Residue replacements in a two-helix minibinder against a bacterial cytochrome c domain

The surface covered by the binder lies on a cytochrome c domain-containing protein from Bacteria. It has a nonpolar centre and a charged edge. Ala32, Gly33, Pro44, Ala45 and Ala48 of the target form a shallow floor of small side chains, and Ile49, Leu86, Ile88 and Pro89 continue the nonpolar surface. Lys29, Lys92 and Lys93 supply positive charge around it. Cys34 belongs to the Cys-X-X-Cys-His motif through which c-type cytochromes hold their haem.

Target sequence: MRLAVGALLLPSVVLAQGDPAKGKDLYAKHCAGCHGLSGKGDGPAAAAISPKPTDFSNKGYMAGLKDQYLFDLVQKGGAAMGKSPLIIPFGKKLKDGEIRDVNAYVRSLGR

The starting binder was a minibinder of 66 residues, and its contacts came from two helices.

Starting binder sequence: QDDDEEDEAMRRAAEAQIKVLKKAMKKPAKEYKSGSGKKRRKLMNLMIFAIKSIENIKQDMKEAEQ

Co-folded model of the target and the binder:
């Protein structure tokens, strides 16, 4: 008799938040060509894309997007997610932590 | 078999981005020839950024094939 095992507290599901400082260089390398260094959808490719790349500085719009959705979009790419086929699937190039770092940086671009 | 689909999806998206980056440089390159001063420098920096983006994409594709 007795409580041989204490309460098994399931840890709260905490999506490991990425480090935006680590994400900055990854963003500049992989995302800024379309989205711009400030994330305003004004990268060098934007002139040839219709509709224009997402403006990440729009915090209201970005707040409506779930972290898991953004993670999946970067990992699996736009075509697999039914979105722009220009979004490269980075699942084989970036580790999961690096994808979270990039997305943390993207979130930091909101006003 | 899933790896083959991921590799092809990456290649297809990378090639599409390269095409878009090259297309996006056409107008700046034309304006660069007729521009002067600060406008030429801004156009040059934009084209350098686009070229570096293309180089990064090509390098990513090369590394994924290893």
């Amino acid at each position: 008799m007795r409580l041989a095992v204490g309460a098994l507290l399931l840890p709260s599901v905490v999506l490991a938040q990425g480090d935006p400082a680590k994400g900055k260089d990854l963003y500049a390398k992989h995302c800024a060509g379309c989205h711009g260094l400030s994330g305003k959808g004004d990268g060098p490719a934007a002139a040839a894309i219709s509709p224009k790349p997402t403006d990440f500085s729009n915090k209201g719009y970005m707040a409506g997007l779930k972290d898991q959705y953004l993670f999946d979009l970067v990992q699996k790419g736009g075509a697999a997610m039914g979105k722009s086929p220009l979004i490269i699937p980075f699942g084989k190039k970036l580790k999961d932590g690096e994808i979270r770092d990039v997305n943390a940086y993207v979130r930091s671009l909101g006003r | 078999q899933d790896d083959d689909e991921e590799d092809e999806a990456m290649r297809r998206a990378a090639e599409a981005q390269i095409k878009v980056l090259k297309k996006a440089m056409k107008k700046p390159a034309k304006e660069y020839k007729s521009g002067s001063g600060k406008k030429r420098r801004k156009l040059m920096n934009l084209m350098i950024f686009a070229i570096k983006s293309i180089e990064n994409i090509k390098q990513d594709m090369k590394e994924a094939e290893q």

In this design, helix 1 of the binder placed Met10, Ala13, Gln17, Val20, Leu21, Lys23 and Ala24 against the target, with Asp7 paired to the target's Lys92. Helix 2 contributed Leu46, Phe49, Ala50, Asn56, Ile57, Asp60 and Glu63. Every structure and every statement about binding below was computed, and none was measured in an experiment. Each trial was compared with the incumbent, the best design up to that point.

Trial 1 combined three replacements, Q17F, D60E and E63K. In the incumbent, Gln17 in helix 1 hydrogen-bonded through its side chain to the backbone of the target's Leu86 and lay against Leu86 and Ile88. In helix 2, Asp60 hydrogen-bonded to the target's His30 and formed a salt bridge with its Lys93, which Glu63 also paired with. The triple variant was a far poorer predicted binder, and the incumbent was kept. The model gave no trustworthy placement of the new side chains. Lysine at position 63 would probably repel the target's Lys93, but the three effects could not be separated here.

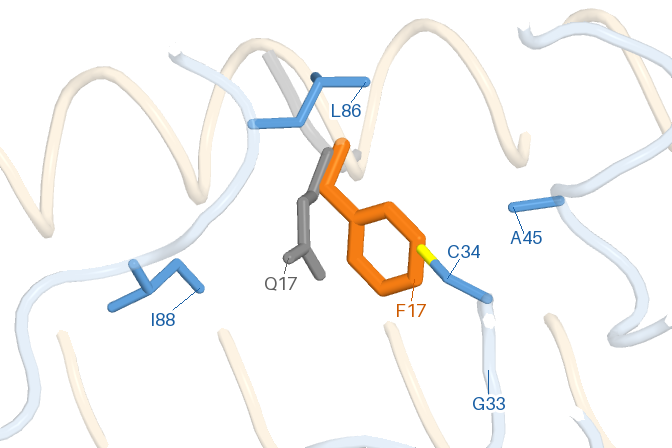
Q17F, with the variant laid onto the earlier design's pose, near the target's Gly33, Cys34, Ala45, Leu86 and Ile88; the old side chain is gray, the new one orange and the target's residues blue. Here and below, any dashes link polar atoms that lie close in one sampled model; a bond that most other predictions lack is treated as absent in the text.

Trial 2 made one replacement, A24N, in helix 1, where the small Ala24 rested against the target's Ala45. Computed binding went down, and the incumbent stayed. No reliable pose was obtained, so the new contacts are unknown. Asparagine is larger and polar, which probably suited a nonpolar neighbour such as Ala45 less well than alanine did.

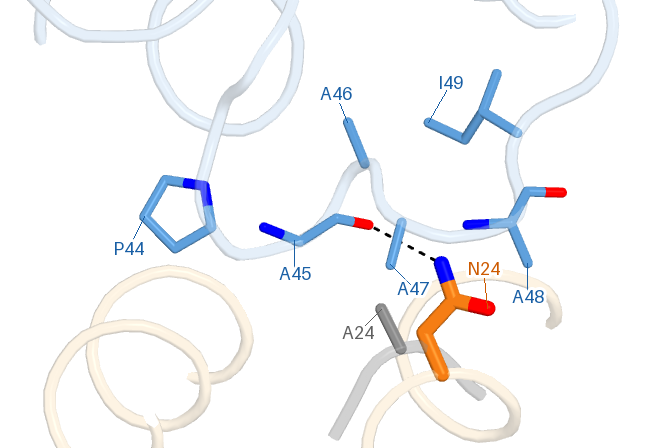
A24N beside the target's Pro44, Ala45, Ala46, Ala47, Ala48 and Ile49.

Trial 3 paired A14M with N56Y. Ala14, in helix 1, made only slight contact with the target's Ile88, while Asn56, in helix 2, lay against its Lys29. Predicted binding was essentially unchanged, so the incumbent was retained. Met14 did reach Ile88 more fully, and Tyr56 still lay against Lys29. The added contact brought no visible predicted benefit, and the contacts do not show why.

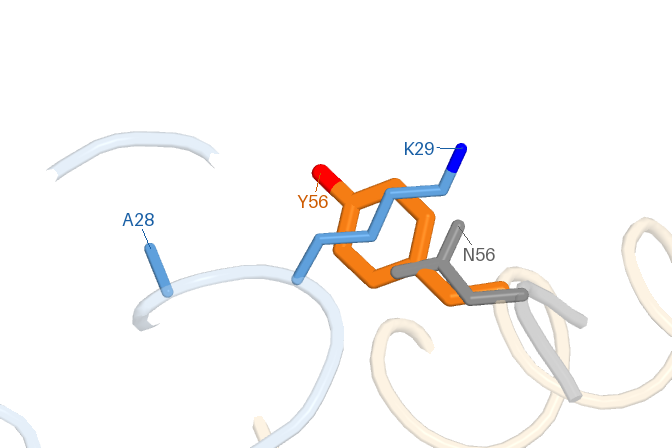
N56Y beside the target's Ala28 and Lys29.

Trial 4 tested L21F alone. Leu21, in the middle of helix 1, touched the target's Ala45. The variant was predicted to bind more tightly and became the incumbent, so Phe21 was carried forward. Phe21 reached Gly33 as well as Ala45, and the binder's Phe49 also gained contact with Gly33, although Ala50 lost its contact with Pro44. The larger aromatic side chain probably covered more of this shallow floor than leucine had.

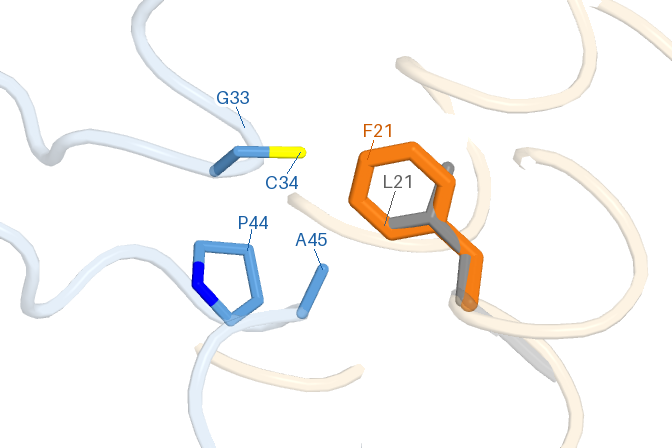
L21F beside the target's Gly33, Cys34, Pro44 and Ala45.

Trial 5 joined V20T to F49M. Val20, in helix 1, touched the target's Ala45, Ala48, Ile49 and Leu86, and Phe49, in helix 2, lay against Ala32, Gly33, Leu37 and Pro44. The prediction barely moved, and the incumbent remained in place. Thr20 kept only Ala48 and Ile49, while Met49 kept all but Gly33. The binder's Met25 gained contact with Pro44, which may have offset part of what was given up.

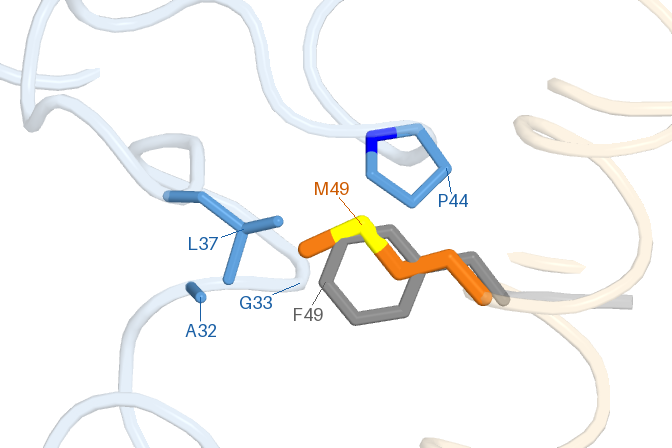
F49M beside the target's Ala32, Gly33, Leu37 and Pro44.

Trial 6 returned to Q17F, this time alone. Gln17 still held its side-chain hydrogen bond to the backbone of the target's Leu86 and its contacts with Leu86 and Ile88. A large predicted loss followed, and the replacement was not kept. Again there was no dependable pose. Phenylalanine has no polar side-chain group with which to replace that hydrogen bond, a likely part of the cost. The result also showed that Q17F was enough by itself for a loss of the size seen in trial 1.

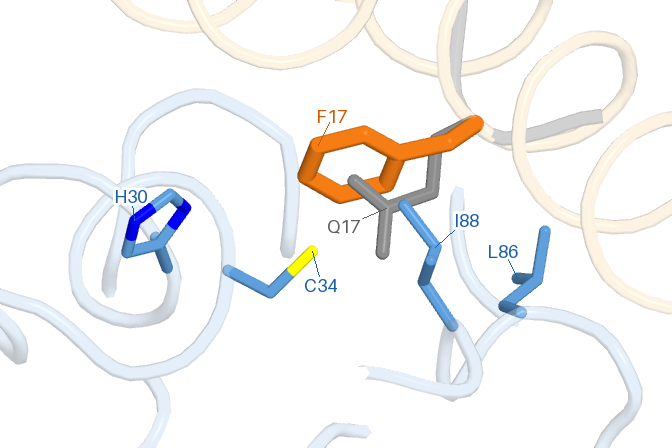
Q17F beside the target's His30, Cys34, Leu86 and Ile88.

Trial 7 replaced the newly acquired aromatic residue with another, F21Y. Phe21 touched the target's Gly33 and Ala45. The two versions were predicted to bind about equally well, so the incumbent kept Phe21. Tyr21 touched the same two residues. The shared aromatic ring probably mattered more here than the added hydroxyl.

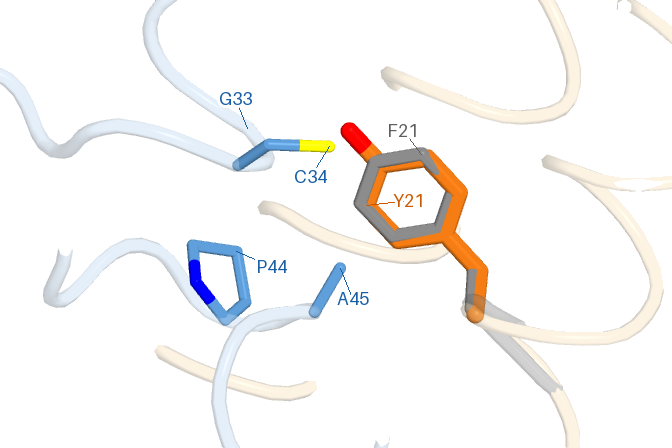
F21Y beside the target's Gly33, Cys34, Pro44 and Ala45.

Trial 8 brought together A16Q, K23R and S53D. In helix 1, Ala16 made slight contact with the target's Leu86, and Lys23 lay along Ala48. In helix 2, Ser53 just reached Gly33. The combination was predicted to bind much more weakly, and the incumbent was unchanged. Gln16 gained Pro85, but Arg23 made only slight contact with Ala48, and Phe49 lost Gly33. Asp53 came lightly near Lys29, Gly33 and Pro44. These modest shifts do not explain so large a loss, nor do they assign it to one replacement.

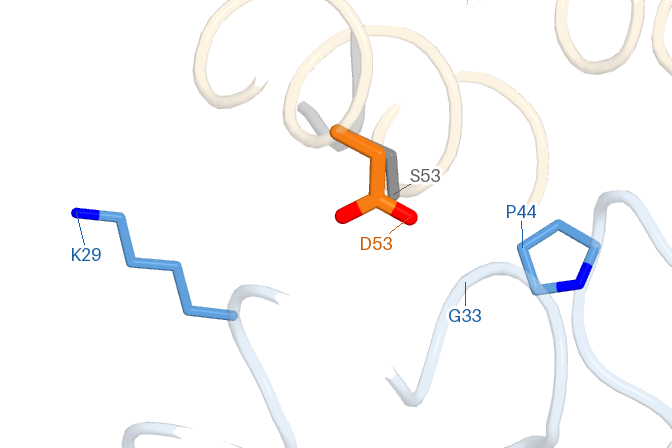
S53D beside the target's Lys29, Gly33 and Pro44.

Trial 9 combined Q17S, A24W and N56E. Gln17 held its contacts at the target's Leu86 and Ile88, Ala24 touched Ala45, and the side chain of Asn56 now hydrogen-bonded to the backbone of Lys29. Computed binding fell sharply, leaving the incumbent in place. No trustworthy pose was available. Tryptophan is far bulkier than alanine and may not have fitted beside Ala45, but the trial did not isolate its effect.

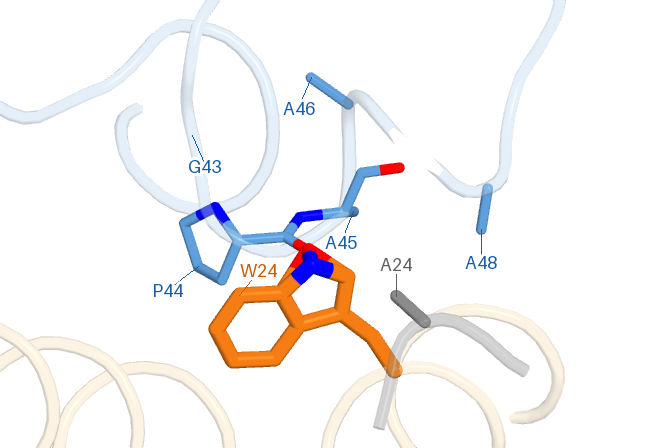
A24W beside the target's Gly43, Pro44, Ala45, Ala46 and Ala48.

Trial 10 coupled Q17R with F49M. The incumbent's Gln17 was bonded to the backbone of the target's Leu86, and its Phe49 covered Ala32, Gly33, Leu37 and Pro44. The pair was a poorer predicted binder and was not adopted. Arg17 kept the earlier contacts and added a hydrogen bond to the backbone of His30, while Met49 lost only Gly33. The binder's Asp3 also formed a salt bridge with Lys92, and Ala50 touched Pro44. The contact list, richer on balance, gave no explanation for the loss.

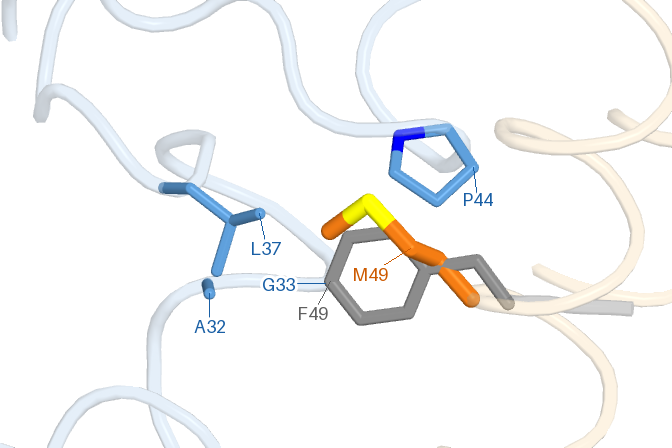
F49M beside the target's Ala32, Gly33, Leu37 and Pro44.

Trial 11 made three replacements in helix 1, A16G, F21Y and K23L. Ala16 made slight contact with the target's Leu86, Phe21 lay on Gly33 and Ala45, and Lys23 lay on Ala48. No clear predicted change resulted, and the incumbent was kept. All three new side chains held the old contacts. Elsewhere in the binder, Asp3 paired with Lys92 and Ala13 gained Leu86, while Met10 lost Ile88. Leu23 could still lie against Ala48, probably because that contact does not depend on charge.

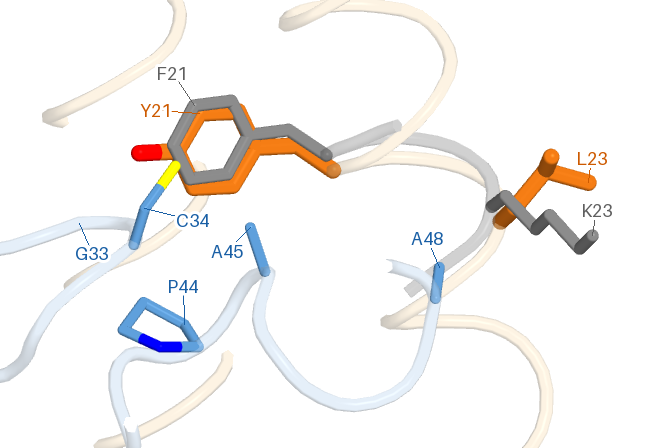
F21Y and K23L beside the target's Gly33, Cys34, Pro44, Ala45 and Ala48.

Trial 12 altered helix 2 with L46I, N56E and E63D. Leu46 lay against the target's Pro44, Asn56 hydrogen-bonded to the backbone of Lys29, and Glu63 formed a salt bridge with Lys93. The triple variant was predicted to bind more weakly, and the incumbent stood. Ile46 kept only a slight contact with Pro44. Glu56 touched Lys29 and His30 but lost the hydrogen bond, whereas Asp63 preserved its salt bridge. The weakened contacts at positions 46 and 56 may have contributed, though neither was tested alone.

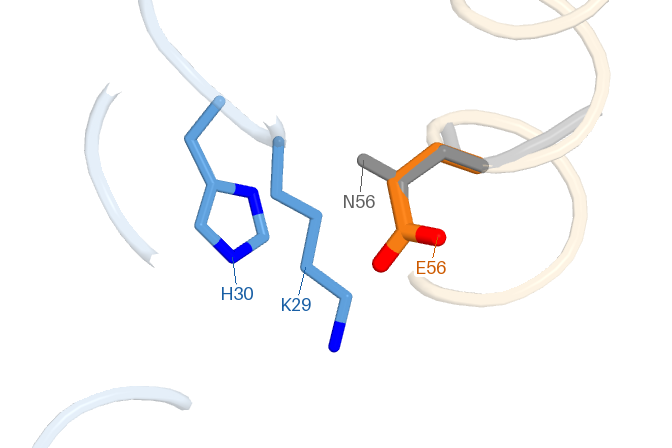
N56E beside the target's Lys29 and His30.

Trial 13 paired V20F with E63D. Val20 occupied the surface formed by the target's Ala45, Ala48, Ile49 and Leu86, and Glu63 was paired with Lys93. A predicted loss was recorded, and neither replacement was carried forward. Phe20 no longer touched Ala45, and Gln17 lost its packing against Leu86. Asp63 kept its salt bridge, Asp3 gained one with Lys92, and Ala13 reached Leu86. The bulk of phenylalanine may have been too great for the place that valine had filled.

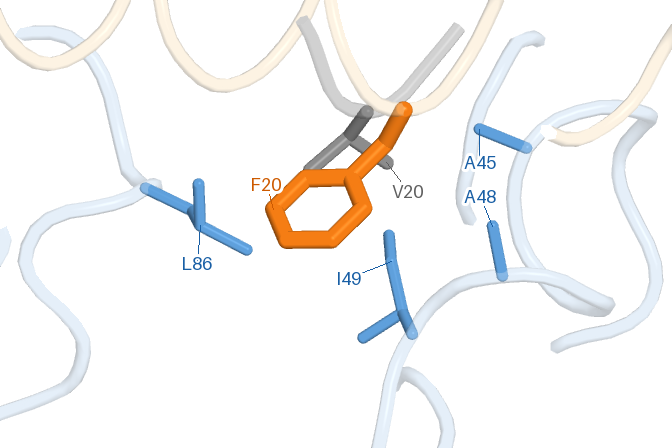
V20F beside the target's Ala45, Ala48, Ile49 and Leu86.

Trial 14 combined M10F and A14S in helix 1. Met10 lay against the target's Ile88 and Pro89, while Ala14 made only slight contact with Ile88. Computed binding went up, and both replacements entered the new incumbent. Phe10 touched Ile88 but not Pro89, and Ser14 remained at the margin. The binder's Ala50 regained Pro44, and Asp60 added a salt bridge with Lys29. This extra pairing of opposite charges may have helped, but the trial did not divide the gain between the two replacements.

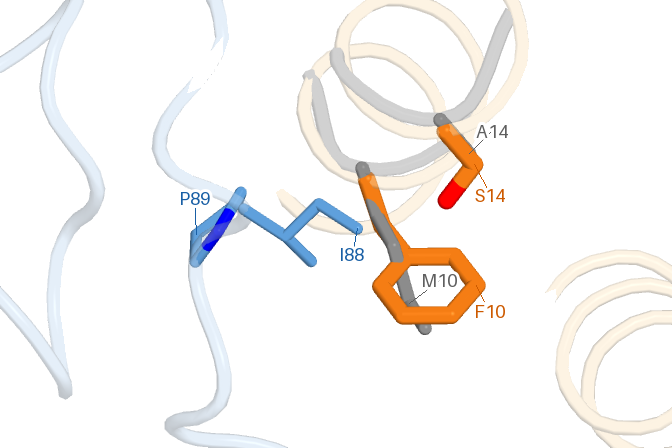
M10F and A14S beside the target's Ile88 and Pro89.

Trial 15 joined F21A to E63L. Phe21 touched the target's Gly33 and Ala45, and Glu63 held a salt bridge with Lys93. The double variant was a much poorer predicted binder, so the incumbent was retained. Ala21 made slight contact with Ala45, and Leu63 did the same with Lys93. Phe49 lost Gly33, and Asp60 lost its salt bridges with Lys29 and Lys93, though its backbone hydrogen-bonded to Lys93. Asn56 held a side-chain hydrogen bond to the backbone of Lys29. Lost aromatic bulk and lost charge pairing both probably counted, in unknown proportion.

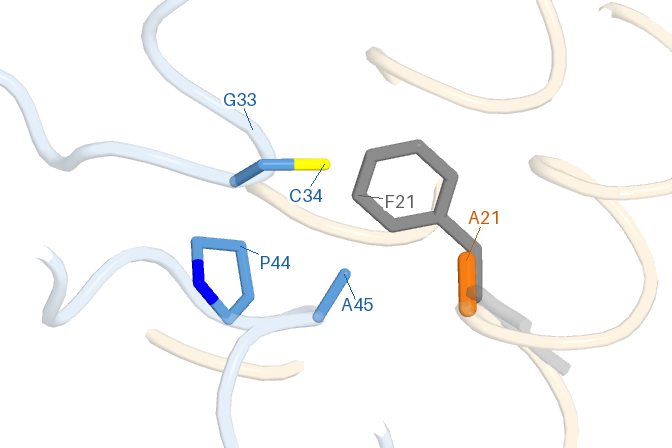
F21A beside the target's Gly33, Cys34, Pro44 and Ala45.

Trial 16 tested Q17R by itself. Gln17 still bonded to the backbone of the target's Leu86 and lay against Leu86 and Ile88. The replacement was predicted to weaken binding, and the incumbent kept glutamine. As in trial 10, Arg17 preserved those contacts and added a hydrogen bond to the backbone of His30. The contacts therefore do not account for the loss, which here belonged to Q17R alone.

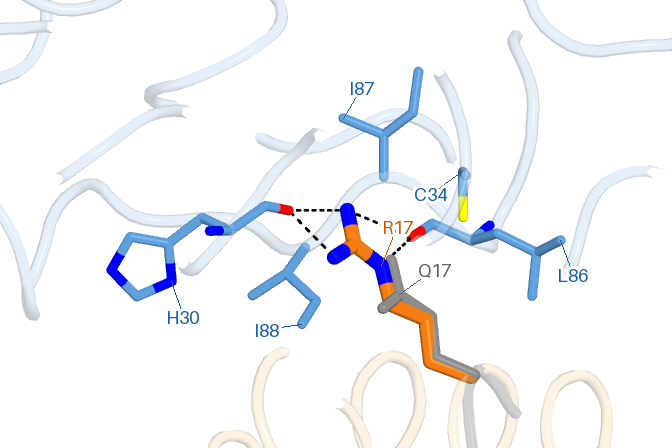
Q17R beside the target's His30, Cys34, Leu86, Ile87 and Ile88.

Trial 17 combined A16M, P28F and F49L. Ala16 made slight contact with the target's Leu86, Pro28 near the end of helix 1 had no steady contact, and Phe49 covered Ala32, Gly33, Leu37 and Pro44. The variant was predicted to bind more tightly, and all three replacements were adopted. Met16 lay against Pro85 and Leu86, Phe28 reached Pro44 and Ala47, and Leu49 lost only Leu37. Phe10 regained Pro89, Phe21 gained Pro44, and the side chain of Lys27 hydrogen-bonded to the backbone of Ala47. Gln17 lost its packing on Leu86, Ala24 lost Ala45, and Asp60 lost its pairing with Lys29. The wider nonpolar contact probably outweighed these losses, but no single replacement can be credited.

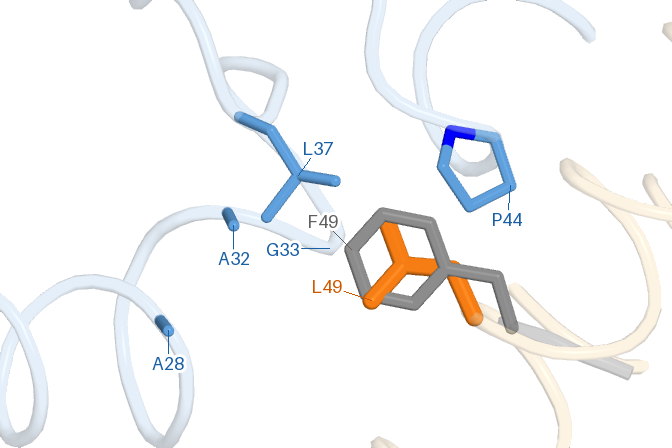
F49L beside the target's Ala28, Ala32, Gly33, Leu37 and Pro44.

The variant from trial 17 was the best design overall, with a large predicted gain over the starting binder. It carried M10F, A14S, A16M, L21F, P28F and F49L.

Final binder sequence: QDDDEEDEAFRRASEMQIKVFKKAMKKFAKEYKSGSGKKRRKLMNLMILAIKSIENIKQDMKEAEQ

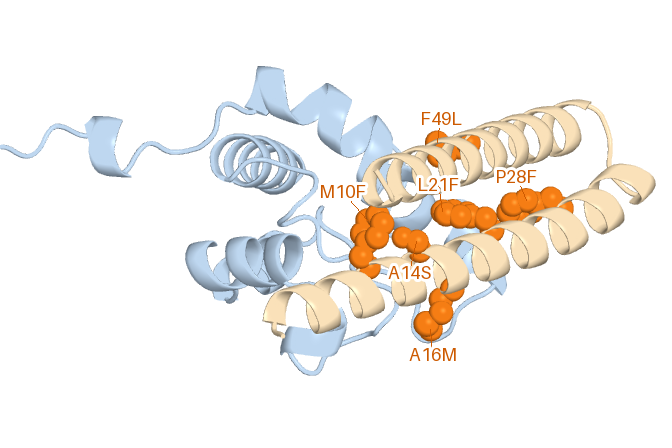
The whole final complex, with the target pale blue, the binder pale orange and the side chains that differ from the start shown as orange spheres.

The predictions favor a binder that covers the target's nonpolar floor with side chains matched in size to each place. Position 21 gave the clearest lesson. An aromatic residue there was favored over leucine beside Gly33 and Ala45, and phenylalanine and tyrosine were equivalent; alanine appeared only in a poor double variant. Position 20 is best left as valine, since phenylalanine accompanied a loss and threonine brought no gain. Position 24 favors a small nonpolar residue, as asparagine alone was harmful. At position 49, leucine belonged to a successful combination and methionine to a neutral one, so a nonpolar residue seems suitable without a firm choice among them. Phenylalanine at 10 and 28 and methionine at 16 are promising for reaching Ile88 and Pro89, Pro44 and Ala47, and Pro85 and Leu86 respectively, but each was tested only in company.

Polar contacts need equal care. Gln17 should be kept: phenylalanine and arginine each lowered predicted binding when tested alone, and arginine did so despite retaining the hydrogen bond to Leu86. Asn56 offers a hydrogen bond to the backbone of Lys29, and glutamate there appeared only in weaker combinations. Acidic residues at positions 3, 7, 60 and 63 suit the target's Lys92 and Lys93. Lysine or leucine at position 63 is best avoided on grounds of charge, although neither was tested alone. A longer list of contacts was not a reliable guide by itself, as Arg17 showed.